Student: A tryptophan on a strand stands out at this site on glutaredoxin from Actinomycetes. How does the nanobody meet it and its neighbours?

Target sequence: MPESAGTGRAVTLLVRERCHLCDVALAEVREVCGELGVPWSTEDVDADPEQRAEYGDRVPVILVDGVEHGYWKVEPDRLRAALTR

Starting nanobody: EVQLVESGGGVVQPGGSLRLSCAASGFIFRYHDMHWVRQAPGKGPEWVSSILPLSGYTLYADSVKGRFTISRDNSKNTLYLQMNSLRPEDTALYYCARTKYGVSYYELELEDIDYSSQGTLVTVSS

Tutor: Binder Gly102 forms a backbone hydrogen bond with that tryptophan, Trp40, and binder Tyr101 lies alongside. Binder Ile28, Arg30, Tyr31 and residues 52 to 54 cover a helix and nearby loop and strand residues. Numbering is sequential, with no antibody scheme, and each chain has an Arg30. All structures and outcomes here come from computational prediction, with no assay behind them.

Student: What does G102P do in the opening round?

Tutor: The predicted effect is strongly negative. Glycine bonds to the backbone of target Trp40, whereas the variant has no reliable placement. Proline lacks an amide hydrogen and restricts the backbone, either of which could spoil that pairing. The starting design remains the template, our best so far.

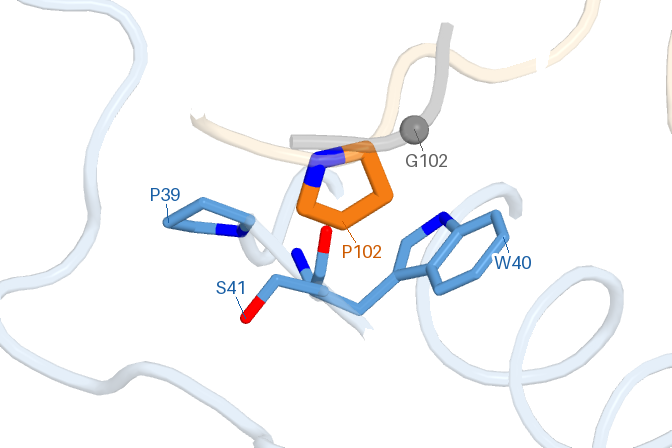
G102P is overlaid on the earlier pose, with the old residue gray, the new one orange, and target Pro39, Trp40 and Ser41 blue. These views use one predicted model apiece and draw its polar contacts as dashes; the text goes by what most predictions agree on, which may be fewer bonds.

Student: And I28F with L54D?

Tutor: Together they are expected to hurt badly. Ile28 rests against target Arg16, Glu17 and Asp44, and Leu54 against target Asp23; the new contacts are uncertain. Phenylalanine may be too bulky and aspartate may repel Asp23, but this round cannot separate them.

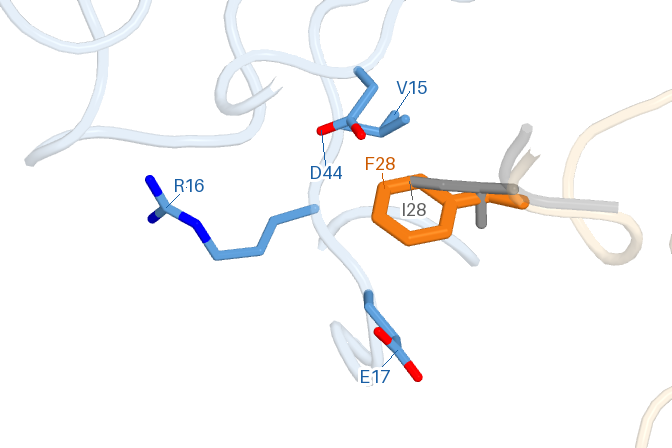
I28F is shown with target Val15, Arg16, Glu17 and Asp44.

Student: What about Y101V?

Tutor: Predicted binding is weaker. The tyrosine lies across target Pro39, Trp40 and Ser41. Valine probably covers less of that stretch, though its position is unresolved.

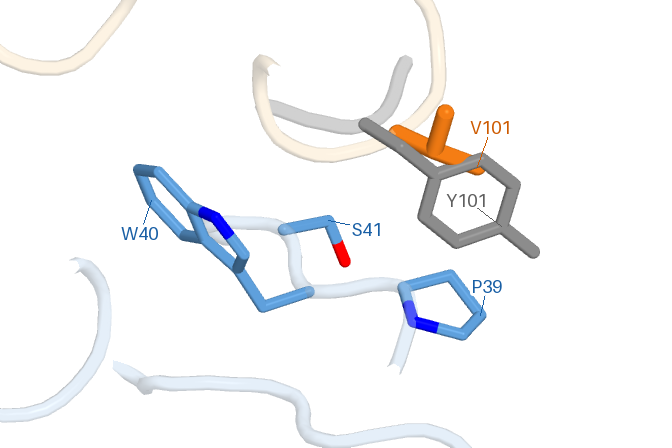
Y101V is laid onto the earlier pose beside target Pro39, Trp40 and Ser41.

Student: Suppose Y31I comes with G102L?

Tutor: That is predicted to destabilize the complex greatly. Tyr31 nestles among target Val15, Cys22, Asp23, Leu26 and Thr42, hydrogen bonding to Asp23 and the Cys19 backbone. No dependable arrangement emerges for the variant. Isoleucine cannot make those bonds, and leucine might disturb the pairing of position 102 with target Trp40, so either could contribute.

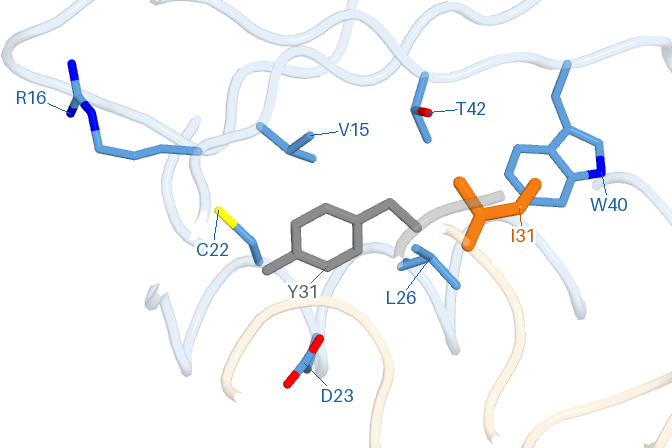
Y31I appears among target residues including Val15, Cys22, Asp23, Leu26 and Thr42.

Student: How does Y31F fare?

Tutor: It is predicted to be harmful. Phenylalanine keeps the ring but lacks the hydroxyl for bonding to target Cys19 and Asp23. Its contacts are uncertain, but the result suggests that this hydroxyl matters.

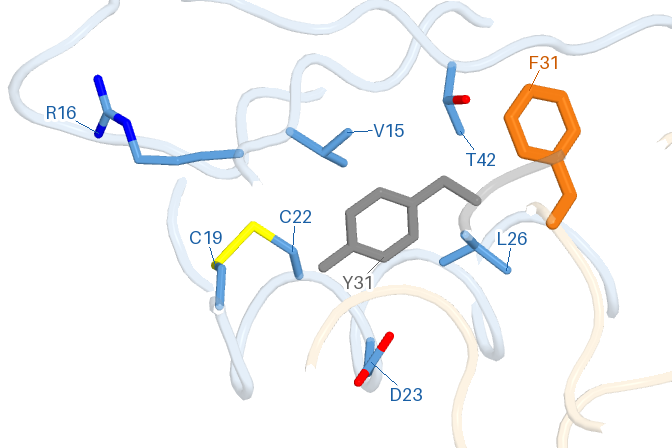
Y31F is drawn with its target neighbours, including Cys19, Cys22 and Asp23.

Student: And Y31R with Y101F?

Tutor: Predicted binding is much weaker. Arginine may fit poorly where Tyr31 meets hydrophobic target Val15 and Leu26, while position 101 loses its hydroxyl near the Trp40 strand. With paired mutations and no trustworthy geometry, neither can take the blame alone.

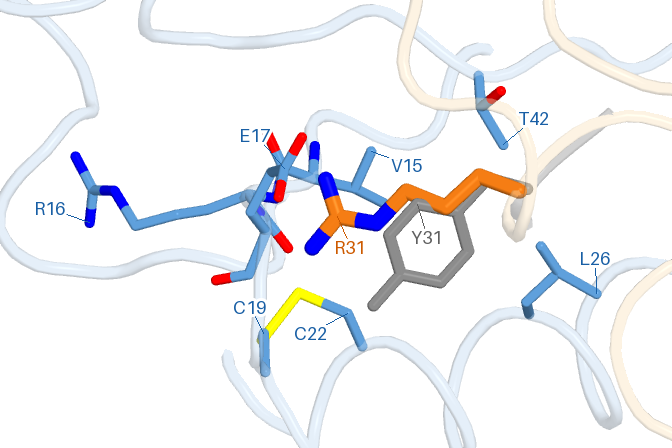
Y31R is superimposed on the earlier pose near target Val15, Cys19, Cys22 and Leu26.

Student: What if Y101F accompanies R30K?

Tutor: The predicted effect is again very negative. Binder Arg30 forms a salt bridge with target Asp23, and Tyr101 covers target Pro39 to Ser41; neither replacement can be placed reliably. Lysine keeps the charge but might lack the reach, although its share of the loss is unknown.

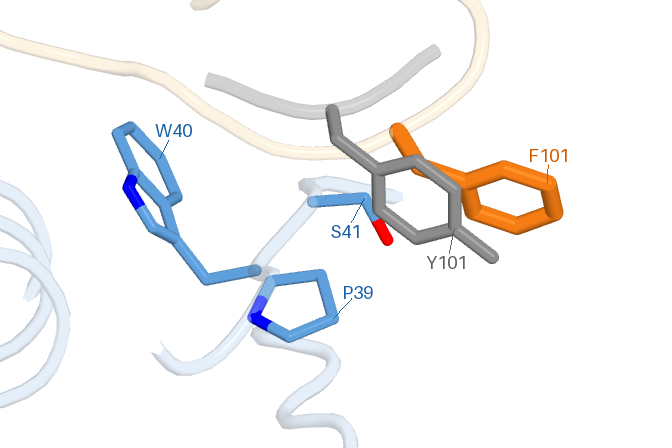
Y101F is set on the earlier pose with target Pro39, Trp40 and Ser41.

Student: What happens with E109N?

Tutor: It is predicted to stabilize the complex. Neither glutamate nor asparagine keeps a consistent contact with the target, so the contacts don't explain the gain. E109N joins the template.

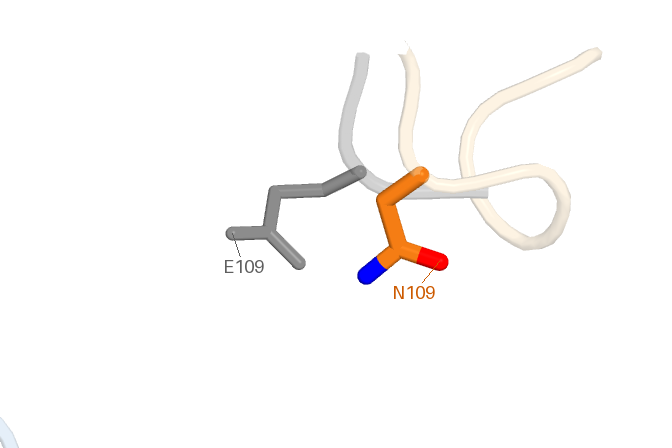
E109N is shown with no target residue near enough to draw.

Student: How does Y101V do on this template?

Tutor: It is expected to hurt severely. Tyr101 here leans on target Trp40 and Ser41, and the valine variant finds no clear position. Lost aromatic surface is again a plausible cause.

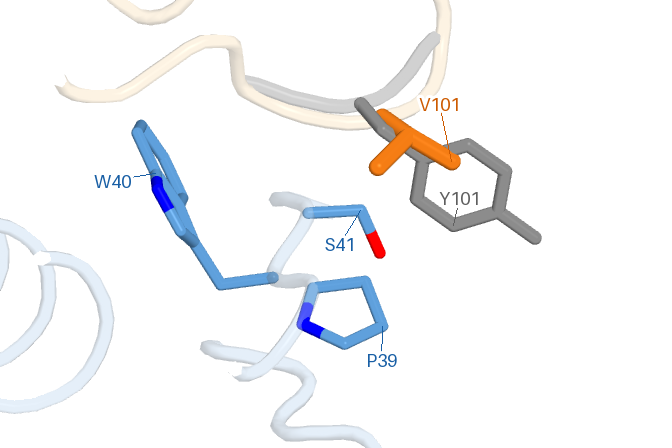
Y101V appears beside target Pro39, Trp40 and Ser41.

Student: And R30T?

Tutor: Predicted binding is far weaker. Short, neutral threonine cannot replace the salt bridge to target Asp23. The new geometry is uncertain, but the result suggests that a long, positive side chain suits this spot.

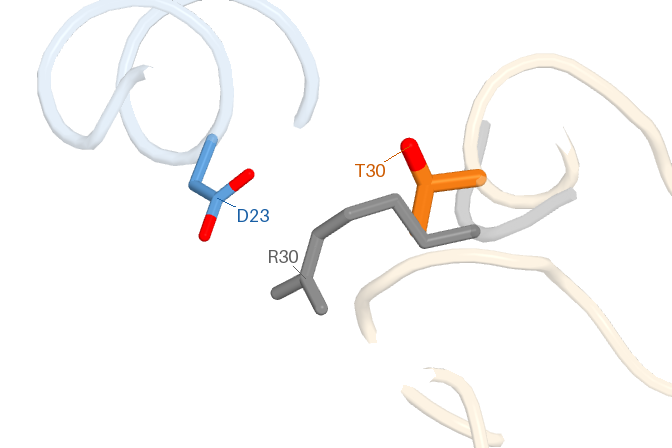
R30T is overlaid on the earlier pose opposite target Asp23.

Student: What comes of H32Y with L108P?

Tutor: The pair is predicted to be very harmful. His32 only grazes target Thr42, Leu108 has no lasting target contact, and the variant's placement is unclear. Contacts explain little here; either mutation might reshape a binder loop.

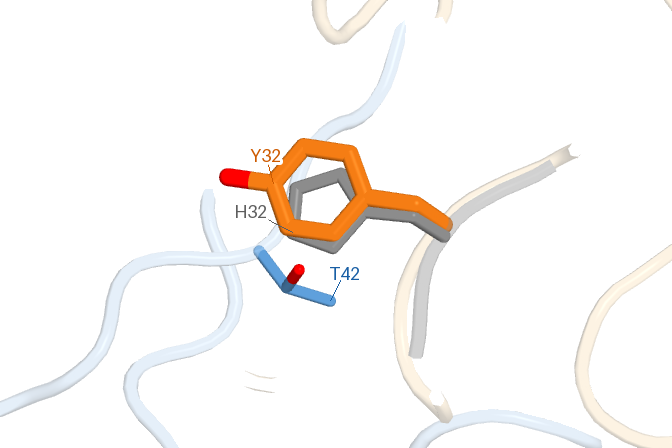
H32Y is placed on the earlier pose near target Thr42.

Student: What about Y101H?

Tutor: It has a large negative predicted effect. Tyrosine sits against target Trp40 and Ser41, whereas histidine rests on Pro39 instead. A smaller, more polar ring apparently cannot cover the strand in the same way.

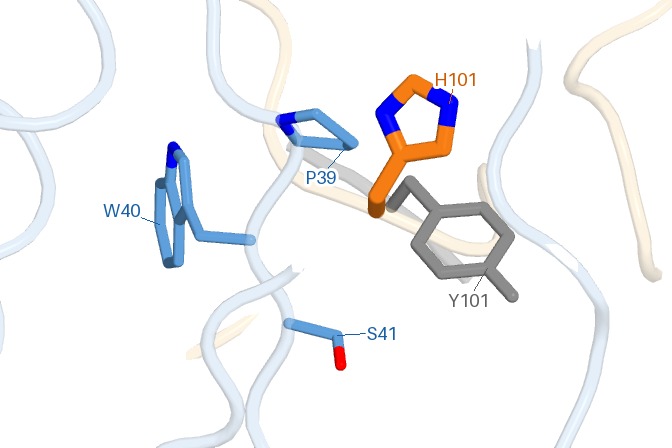
Y101H is drawn with target Pro39, Trp40 and Ser41.

Student: And I28F by itself?

Tutor: It is predicted to destabilize the complex sharply. Isoleucine fits against target Arg16, Glu17 and Asp44, while phenylalanine yields no convincing arrangement, perhaps through crowding. On this template, the loss needs no contribution from L54D.

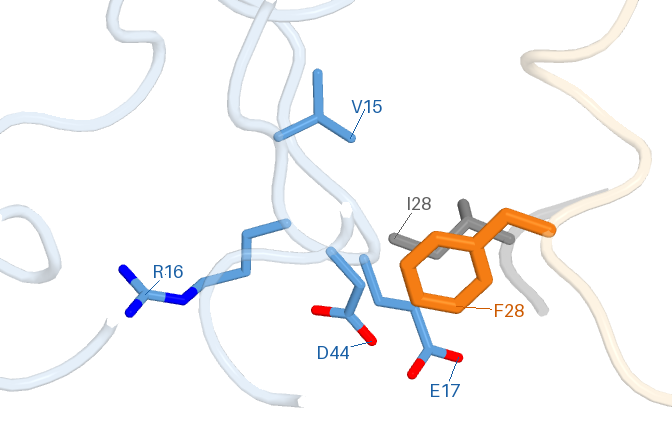
I28F appears next to target Val15, Arg16, Glu17 and Asp44.

Student: How does D33I turn out?

Tutor: It is expected to hurt a great deal. Asp33 has no persistent target partner in this template, and the variant cannot be positioned with confidence, so the contacts leave the cause open.

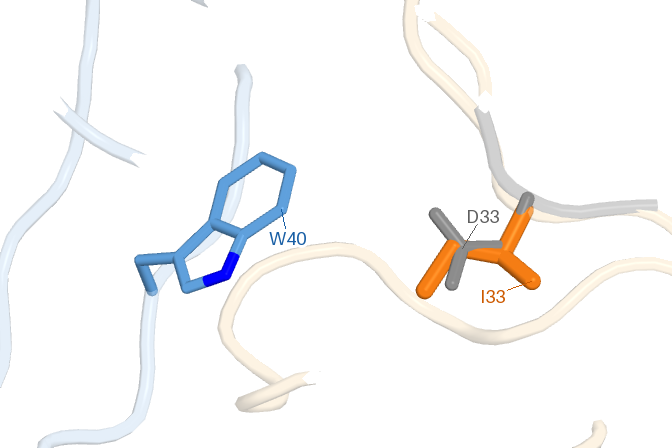
D33I is laid onto the earlier pose near target Trp40.

Student: What does Y101I do?

Tutor: Predicted binding becomes much weaker. Tyrosine's contact with target Trp40 and Ser41 gives way to an unresolved interface. As with valine, a branched hydrophobic side chain seems a poor substitute for the broad ring.

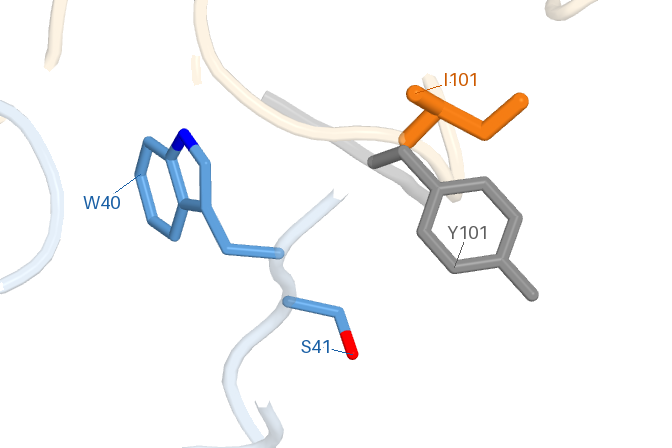
Y101I is superimposed on the earlier pose beside target Trp40 and Ser41.

Student: And P53A with D112E?

Tutor: The predicted effect is strongly positive. Pro53 rests on target Leu26, whereas alanine just brushes target Arg30. Position 112 has no regular target contact before or after. Elsewhere, the backbone of binder Val103 gains a hydrogen bond to target Arg30. Removing proline may let the loops settle differently, but neither mutation is tested alone. Both enter the template.

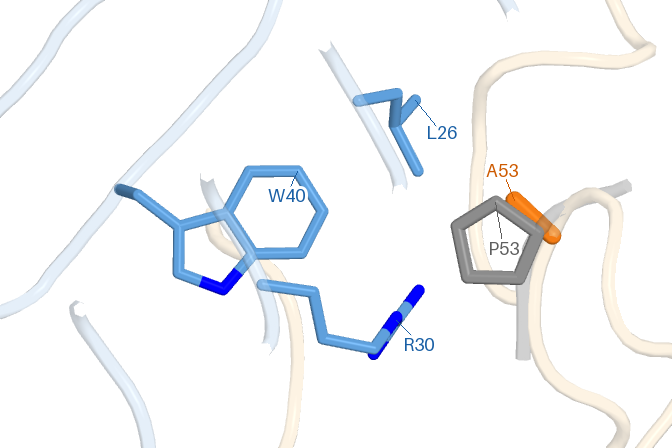
P53A is shown with target Leu26, Arg30 and Trp40.

Student: What about Y101F with G102R?

Tutor: This round is predicted to be highly harmful. Phenylalanine only skims target Pro39, Trp40 and Ser41, where tyrosine sits closely. Arg102 keeps the backbone bond and lies against Trp40, but brings its positive charge near target Arg30. Binder Val103 loses its bond to that arginine and meets Pro39, while binder Tyr31 loses its packing against target Asp23 and gains a bond to the Arg16 backbone. Repulsion and looser packing could both contribute.

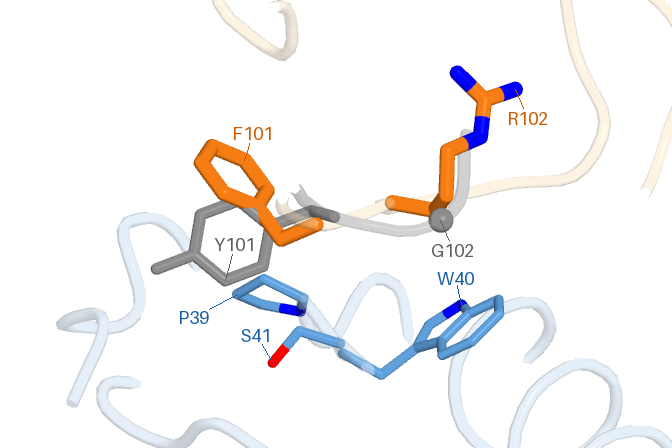
Y101F and G102R are drawn with target Pro39, Trp40 and Ser41.

Student: Which design is best overall?

Tutor: The one carrying P53A, E109N and D112E. Its predicted binding is far stronger than the starting design's, and its interface is modelled with confidence.

Its sequence: EVQLVESGGGVVQPGGSLRLSCAASGFIFRYHDMHWVRQAPGKGPEWVSSILALSGYTLYADSVKGRFTISRDNSKNTLYLQMNSLRPEDTALYYCARTKYGVSYYELNLEEIDYSSQGTLVTVSS

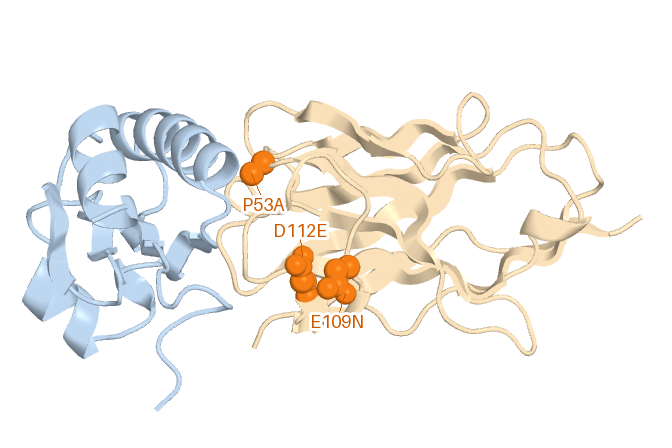
The whole final complex shows the target in pale blue and the binder in pale orange, with side chains that differ from the start as orange spheres.

Student: So what does this target want from a binder?

Tutor: The predictions favor tyrosine at binder position 31, with its ring against the helix and its hydroxyl available to target Cys19 and Asp23. Nearby, they favor arginine at 30 to pair with Asp23, and compact isoleucine at 28. Along the Trp40 strand, they prefer tyrosine at 101 for coverage and glycine at 102 for backbone pairing.

In the best design, target Arg30 forms a salt bridge with binder Asp33, bonds to the Val103 backbone and lies against Leu52, while binder Leu54 covers target Asp23 and Leu26. The predictions also favor Asn109, and Ala53 together with Glu112, although these make little or no direct contact.

They argue against phenylalanine at 28, a short neutral residue at 30, losing the hydroxyl at 31, isoleucine at 33, smaller side chains at 101 and proline at 102. Placing like charges beside target Asp23 or Arg30 also looks risky, though that evidence comes only from paired mutations.